Mutational analysis of a minibinder against a Bacteroidota zinc- or iron-chelating domain-containing protein

The surface covered by the binder on this target, a zinc- or iron-chelating domain-containing protein from Bacteroidota, centred on a hydrophobic patch of helical phenylalanines and a proline. It also took in the target's N-terminal segment, which offered backbone hydrogen bonds, and a rim of polar and charged residues.

Target sequence: MTVAGKEELKLFKGMLQRADKNKVLKRLPELHEEAFEKIDCLQCAACCKNYSPRFKTPDVKRISKHLGMKESLFIETYLNVDEDGDFVVKKSPCPFLGSDNACSIYDVRPSDCARFPYTDEDVIIKRQPLTLKNASFCPITFFVLDKLSKQLK

Starting binder, 89 residues: SKEEIKEKMIEKIVELFKEVEKVDKEAVEKAESEEGAEEERKEFESMFNYLKSWYQLMELLGGDFSLEGLNNLENDLKSFLEKLKKFLN

Folding the sequences together gives this model.
């Protein structure tokens, strides 16, 4: 279920370890925009199947209001507490992944869903294991890392 | 040569994606018309869109994937095509 080869992931790992942080951060906005313009991320839904976002207190409040539910009922119905103490969805794939492969709560989705894959943020270099895991299944992340590795030679 | 192998793999992937796209459309239409096949329809659309995103990435990068990456994409397309064909039978 993952396309990225071990060869590419190893190259990305080495690049991230040795890269000048400031040079990476300068290139991310343009690469991020290019990737999202050229790859249909909303149709992909890989993040809804392979990534478990946190539902923080502001997310719970916003989403439960949108659904017309009490916060406590929303938590009881849709969320578990993971081993780190964070709220996450009870089941994978995400219960809000609609029948049209789109998020039924897109406009109020958790902050982590809106930020995923973090390709315009310093998360790319600060959380390298996460970045490499994302590159294995997310074409956006793969594109950005591939371009960085070629540009920062 | 490695580059000749990659070029032949890319040609196979292009042809295979065209077939997958055609057969997926048929399988999704069948699943939409059948009572109790909603889970199959969701699975087919989701798997197709996932593979399409990687196919688009391959095109965007001019086929500049590793041999392992190209092989993974080809095998995933083949596996999905077999699943679609089983549903249609």
């Amino acid at each position: 279920m993952t396309v990225a080869g071990k060869e590419e992931l190893k190259l990305f790992k080495g690049m991230l370890q040795r890269a000048d942080k400031n040079k990476v951060l300068k290139r991310l906005p343009e690469l991020h925009e290019e990737a999202f313009e050229k790859i249909d991320c909303l149709q992909c839904a890989a993040c809804c199947k392979n990534y478990s976002p946190r539902f923080k207190t502001p997310d719970v409040k916003r989403i439960s209001k949108h659904l017309g539910m009490k916060e406590s009922l929303f938590i009881e119905t849709y969320l578990n507490v993971d081993e780190d103490g964070d709220f996450v969805v009870k089941k994978s794939p995400c219960p809000f992944l609609g029948s049209d492969n789109a998020c039924s709560i897109y406009d109020v989705r958790p902050s982590d869903c809106a930020r995923f894959p973090y390709t315009d943020e310093d998360v790319i270099i600060k959380r390298q294991p996460l970045t490499l895991k994302n590159a294995s299944f997310c074409p956006i992340t793969f594109f950005v890392l591939d371009k960085l590795s070629k540009q920062l030679k | 040569s490695k580059e000749e192998i990659k070029e032949k793999m890319i040609e196979k992937i292009v042809e295979l994606f065209k077939e997958v796209e055609k057969v997926d459309k048929e399988a999704v239409e069948k699943a939409e018309s059948e009572e109790g096949a909603e889970e199959e329809r969701k699975e087919f659309e989701s798997m197709f869109n996932y593979l399409k995103s990687w196919y688009q990435l391959m095109e965007l990068l001019g086929g500049d994937f590793s041999l392992e990456g190209l092989n993974n994409l080809e095998n995933d397309l083949k596996s999905f095509l077999e699943k679609l064909k089983k549903f249609l039978n």

The structures and binding outcomes described here were all predicted by computation, not measured.

In the starting model, the binder's second helix laid W54, L57, L60 and L61 across the patch around target P139, F142 and F143. In the following loop, D64 formed a salt bridge with target K150, and the third helix ran along the target's N-terminal segment. Each mutant was made from and compared with the best design so far, called the reference.

1. L61E + E68N + D76Q. L61 had packed against target F142 and F143, E68 had contacted target G5 and K6, and D76 had grazed the target's first three residues. The combination seemed, in the prediction, to hurt binding severely. No reliable complex emerged. Placing a carboxylate against two aromatic rings was plausibly costly, although the other mutations may have contributed.

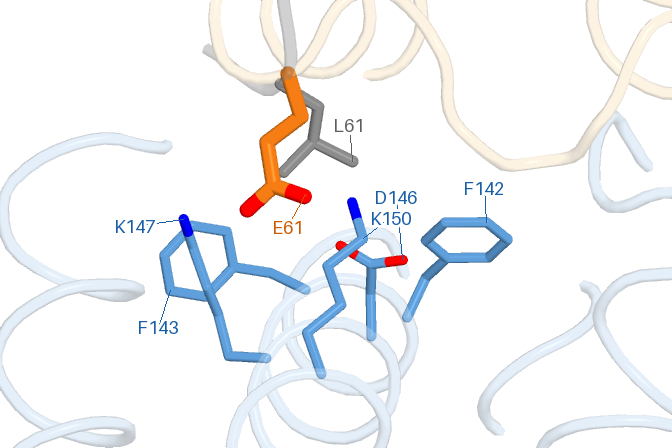
L61E superimposed on the reference pose near target F142, F143 and D146, with the old side chain gray, the new one orange and target residues blue. These views use one predicted model apiece and draw its polar contacts as dashes; the text goes by what most predictions agree on, which may be fewer bonds.

2. E38H + S66K. E38 had brushed target S99, while S66, in the loop, had touched target E7 and hydrogen-bonded to target E8 through both backbone and side chain. The predicted affinity trailed that of the reference. H38 remained peripheral. K66 lay against target E8 and kept the backbone bond, but lost the side-chain bond, suggesting that a short hydroxyl suited this site better than a long cation.

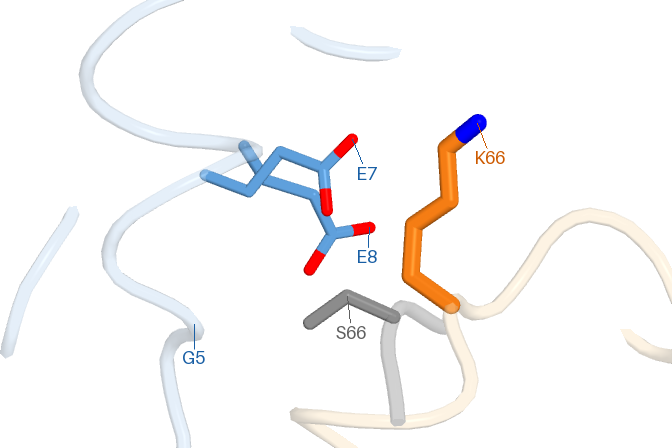
S66K beside target G5, E7 and E8.

3. R41E + N49A + E68F. R41 had scarcely reached target S99, N49 had rested on target Q43, and E68 had hydrogen-bonded to the backbone of target K6. Carrying these mutations, the binder formed a far weaker modelled interaction than the reference did. It could not be placed with confidence. Phenylalanine cannot reproduce the glutamate's hydrogen bond, which was one possible cause among the three changes.

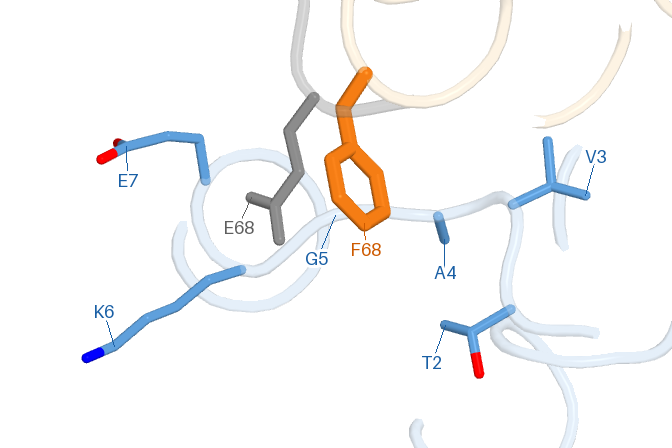
E68F with target residues T2 through E7.

4. Y50F + L60M + L61Y. Y50 had hydrogen-bonded to the backbone of target M1, L60 had contacted target K38, I39 and F143, and L61 had covered target F142 and F143. Per the model, the mutations probably impaired recognition greatly. No dependable pose was found. The missing hydroxyl at position 50 or crowding by a ring at 61 could have been responsible.

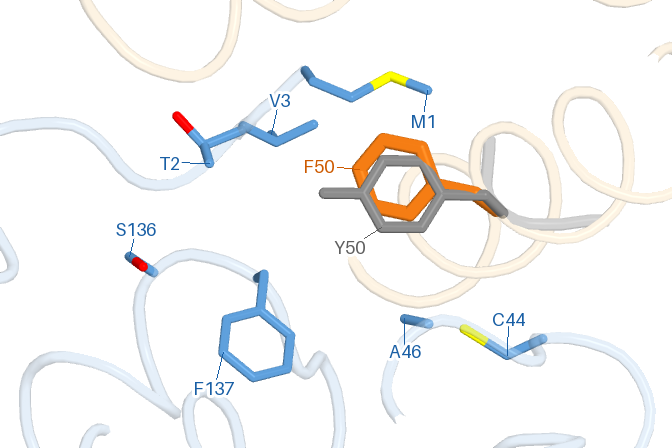
Y50F overlaid on the reference pose near target M1, A46 and F137.

5. R41H + D76N. Both original residues had made only glancing contacts, R41 with target S99 and D76, in the third helix, with target M1, T2 and V3. The pair left the design a stronger predicted binder, and it became the reference. H41 made no lasting contact, whereas N76 packed against target M1 and hydrogen-bonded to the backbone of target T2. An amide can donate a hydrogen bond where a carboxylate cannot, making D76N the likelier contributor.

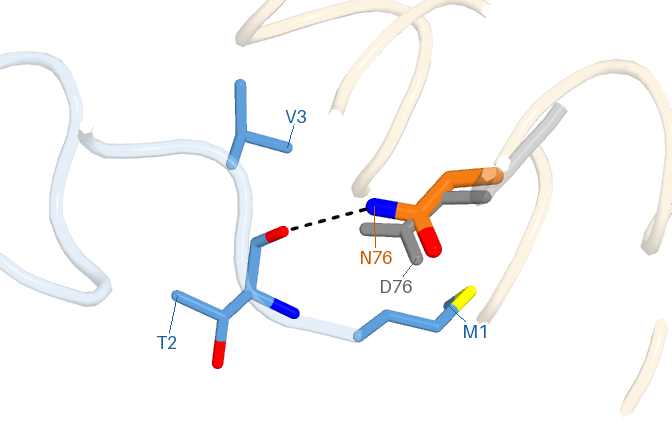
D76N beside target M1, T2 and V3.

6. L51Y + E68A. In the new reference, L51 had rested on target M1, and E68 had lain against target G5 while bonding to the backbone of target K6. These mutations seemed to hurt computed binding. Y51 and A68 hardly reached their partners, and binder M47 and N76 lost their packing on target M1. The hold on the N-terminal segment had apparently loosened at both ends.

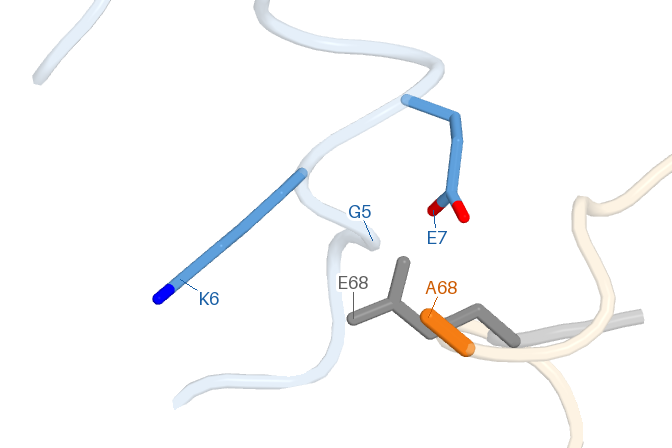
E68A beside target G5, K6 and E7.

7. S46P + E68R. S46, in the second helix, had hydrogen-bonded to target K49 and N101, and E68 to the backbone of target K6. The expected affinity fell far below that of the reference. No trustworthy complex was obtained. Proline removes the hydroxyl and tends to distort helices, and an arginine side chain cannot accept a backbone hydrogen bond, so either change might have done harm.

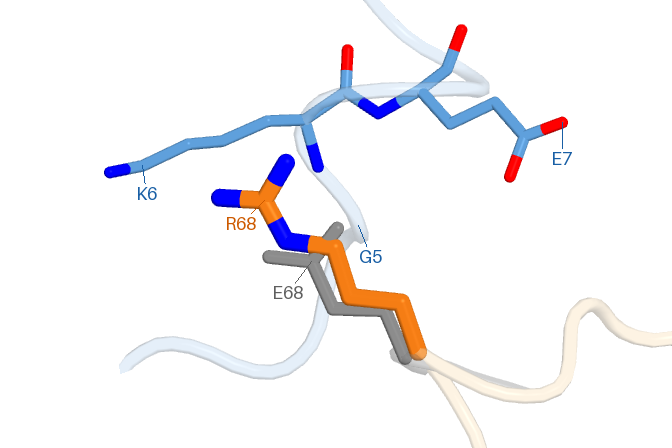
E68R superimposed on the reference pose near target G5, K6 and E7.

8. L57G + L60A. Between them, these second-helix leucines had covered target K38, I39, P139, F142 and F143. With both shortened, the binder was predicted to interact much more weakly. Its position on the target was uncertain. Loss of nonpolar surface, compounded by glycine's poor helix propensity, was a reasonable explanation.

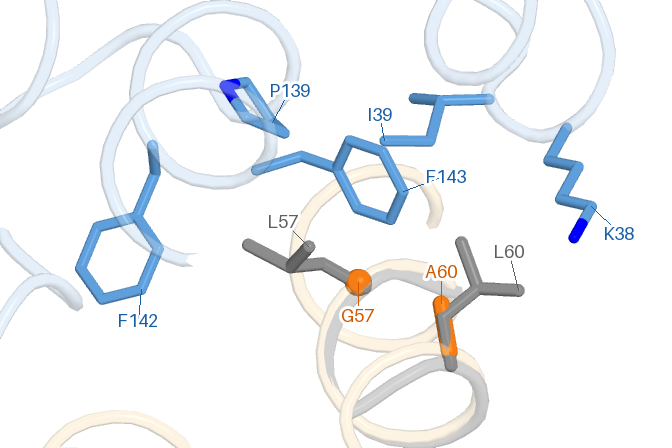
L57G + L60A overlaid on the reference pose near target I39, P139, F142 and F143.

9. E45V + L61I. E45 had lacked a steady partner, while L61 had touched target F142, F143 and D146. According to the model, the pair probably enhanced recognition, and both mutations were carried forward. V45 also lacked a steady partner, and I61 kept both phenylalanines but no longer met target D146. Withdrawing a nonpolar group from a carboxylate may have helped, but the contacts did not clearly explain the gain.

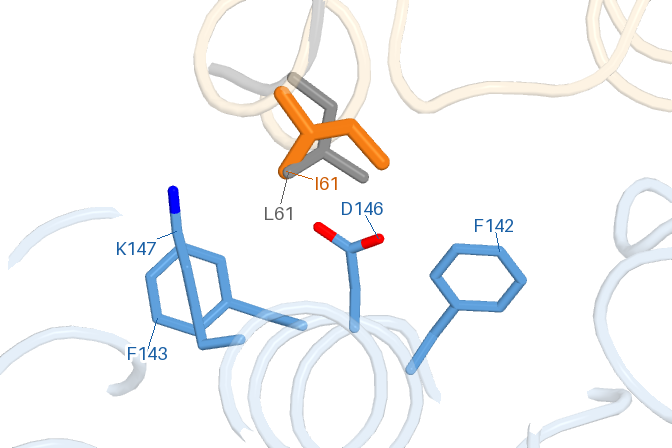
L61I beside target F142, F143 and D146.

10. Q56M + E68Y. Q56 had packed against target I39 and D40 and bonded to the latter's backbone, as E68 had to that of target K6. The mutations left a much weaker predicted binder. No convincing pose resulted, perhaps because two side chains that had hydrogen-bonded to the target backbone were replaced at once.

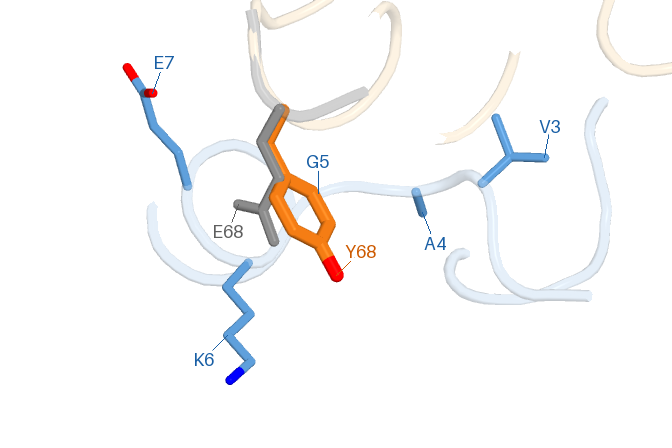
E68Y placed on the reference pose near target residues V3 through E7.

11. S66R + N72S. S66 had hydrogen-bonded to target E8, and N72 had both touched target V3 and bonded to its backbone. In the prediction, this pair seemed to hurt binding badly. R66 gained a salt bridge with target E8, but S72 lost contact, and the bonds from binder E68 and N76 to the target backbone disappeared. One ion pair apparently could not compensate for that row of hydrogen bonds.

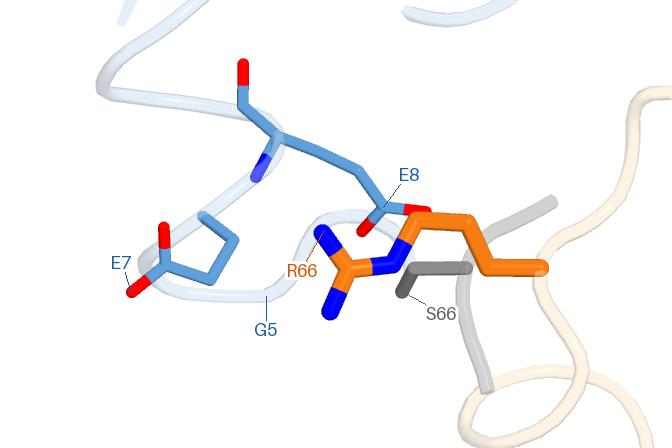
S66R beside target G5, E7 and E8.

12. L60A + I61S + S66V. L60 had contacted target K38, I39 and F143, I61 had met target F142 and F143, and S66 had bonded to target E8. The computed affinity was lower than the reference's. A60 still touched target K38 and F143, but S61 left the aromatic rings, and V66 could bond to target E8 only through its backbone. Those two losses were the likelier causes.

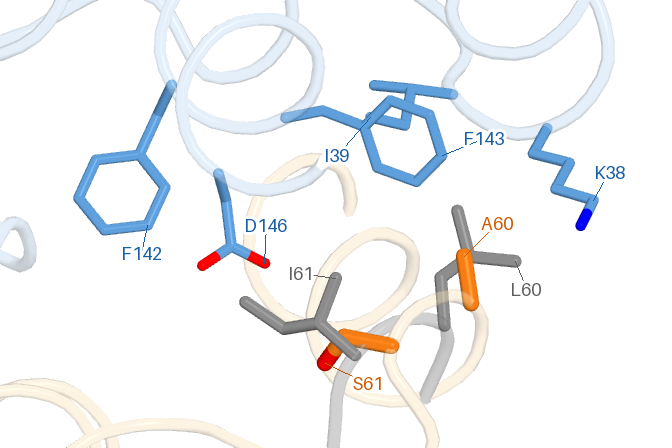
L60A + I61S near target K38, I39, F142, F143 and D146.

13. L51F + N76Q. Both original residues had packed against target M1, and N76 had also bonded to the backbone of target T2. Carrying the pair, the binder formed a weaker modelled interaction than the reference. F51 still touched target M1 and Q76 kept the hydrogen bond, but neither Q76 nor binder M47 packed against that methionine. The larger side chains probably fitted less snugly around it.

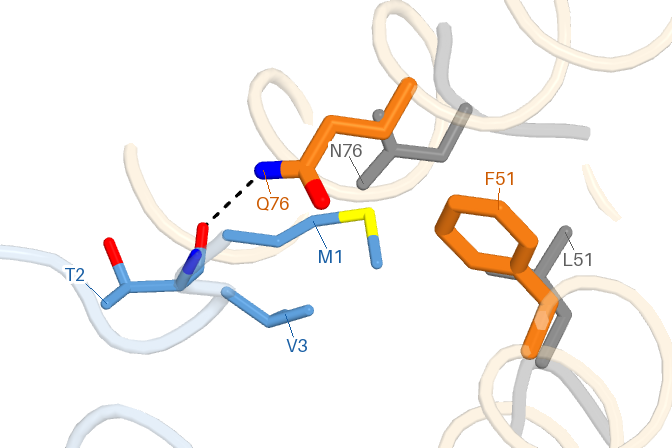
L51F + N76Q beside target M1, T2 and V3.

14. E40I + L60A + G69M. E40 had made no stable contact, L60 had lain against target K38, I39 and F143, and G69, in the third helix, had only skimmed target V3 and G5. Per the model, these mutations probably improved recognition, and the mutant became the reference. I40 stayed out of the interface and A60 gave up target I39, while M69 reached target A4, G5, E8 and F142. The methionine plausibly filled space between the N-terminal segment and the aromatic patch, although it was not tested alone.

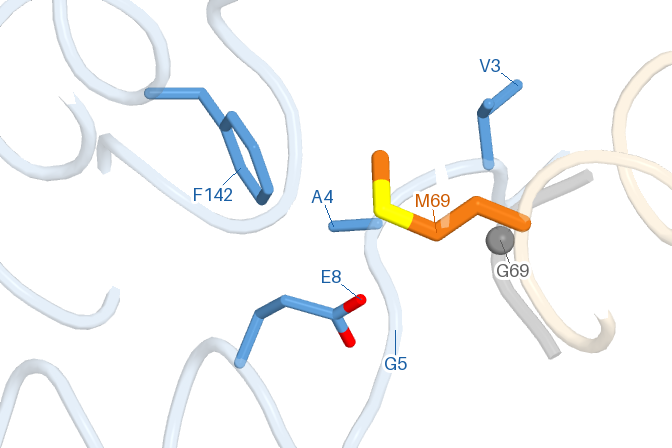
G69M among target V3, A4, G5, E8 and F142.

15. G36D + L57A. G36, in a loop, had made no persistent contact, whereas L57 had touched target I39, P139, F142 and F143. The pair left an about equally good predicted binder, and the reference was retained. D36 found no partner, and A57 kept only target I39 and P139. New contacts, including a bond from binder S53 to the backbone of target D40, may have compensated. Since A60 was also present, the result suggested that glycine was the trouble in mutant 8, though the backgrounds differed.

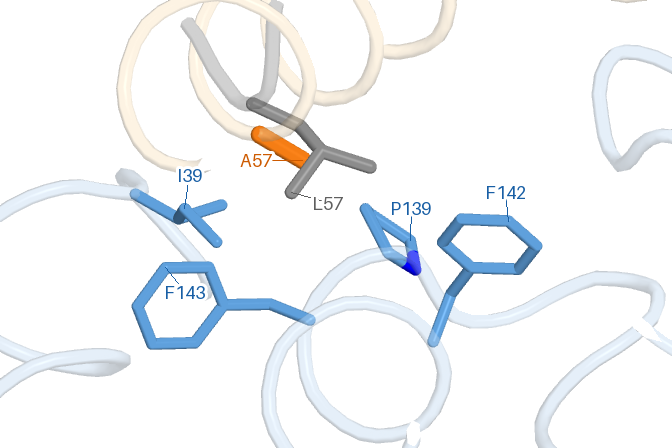
L57A beside target I39, P139, F142 and F143.

The best design was mutant 14, which differed from the start by E40I + R41H + E45V + L60A + L61I + G69M + D76N. It was predicted to bind far better than the starting design, through a confidently modelled interface.

Final sequence: SKEEIKEKMIEKIVELFKEVEKVDKEAVEKAESEEGAEEIHKEFVSMFNYLKSWYQLMEAIGGDFSLEMLNNLENNLKSFLEKLKKFLN

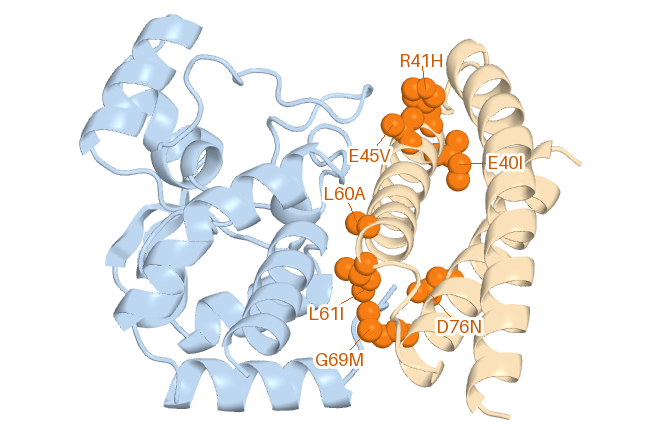
The final complex, with the target pale blue, the binder pale orange and side chains that differ from the start as orange spheres.

Overall, the predictions favored a binder that hydrogen-bonded to the target's N-terminal backbone while covering its aromatic patch. Binder Y50, N76, N72 and E68 supplied the bonds, to target M1, T2, V3 and K6 respectively, with a small hydroxyl at 66 engaging target E8. Nonpolar packing came from binder L51, W54, L57, I61 and M69, although W54, like the salt-bridging D64, was never varied. Alanine was tolerated at 57 and 60 in the presence of M69. The models disfavored mutants that replaced E68, shortened N72, enlarged S66, lengthened N76, put aromatic residues at 51 or polar ones at 61, or introduced proline or glycine into the second helix. Because every mutant combined changes, each of these single-position preferences remained an inference.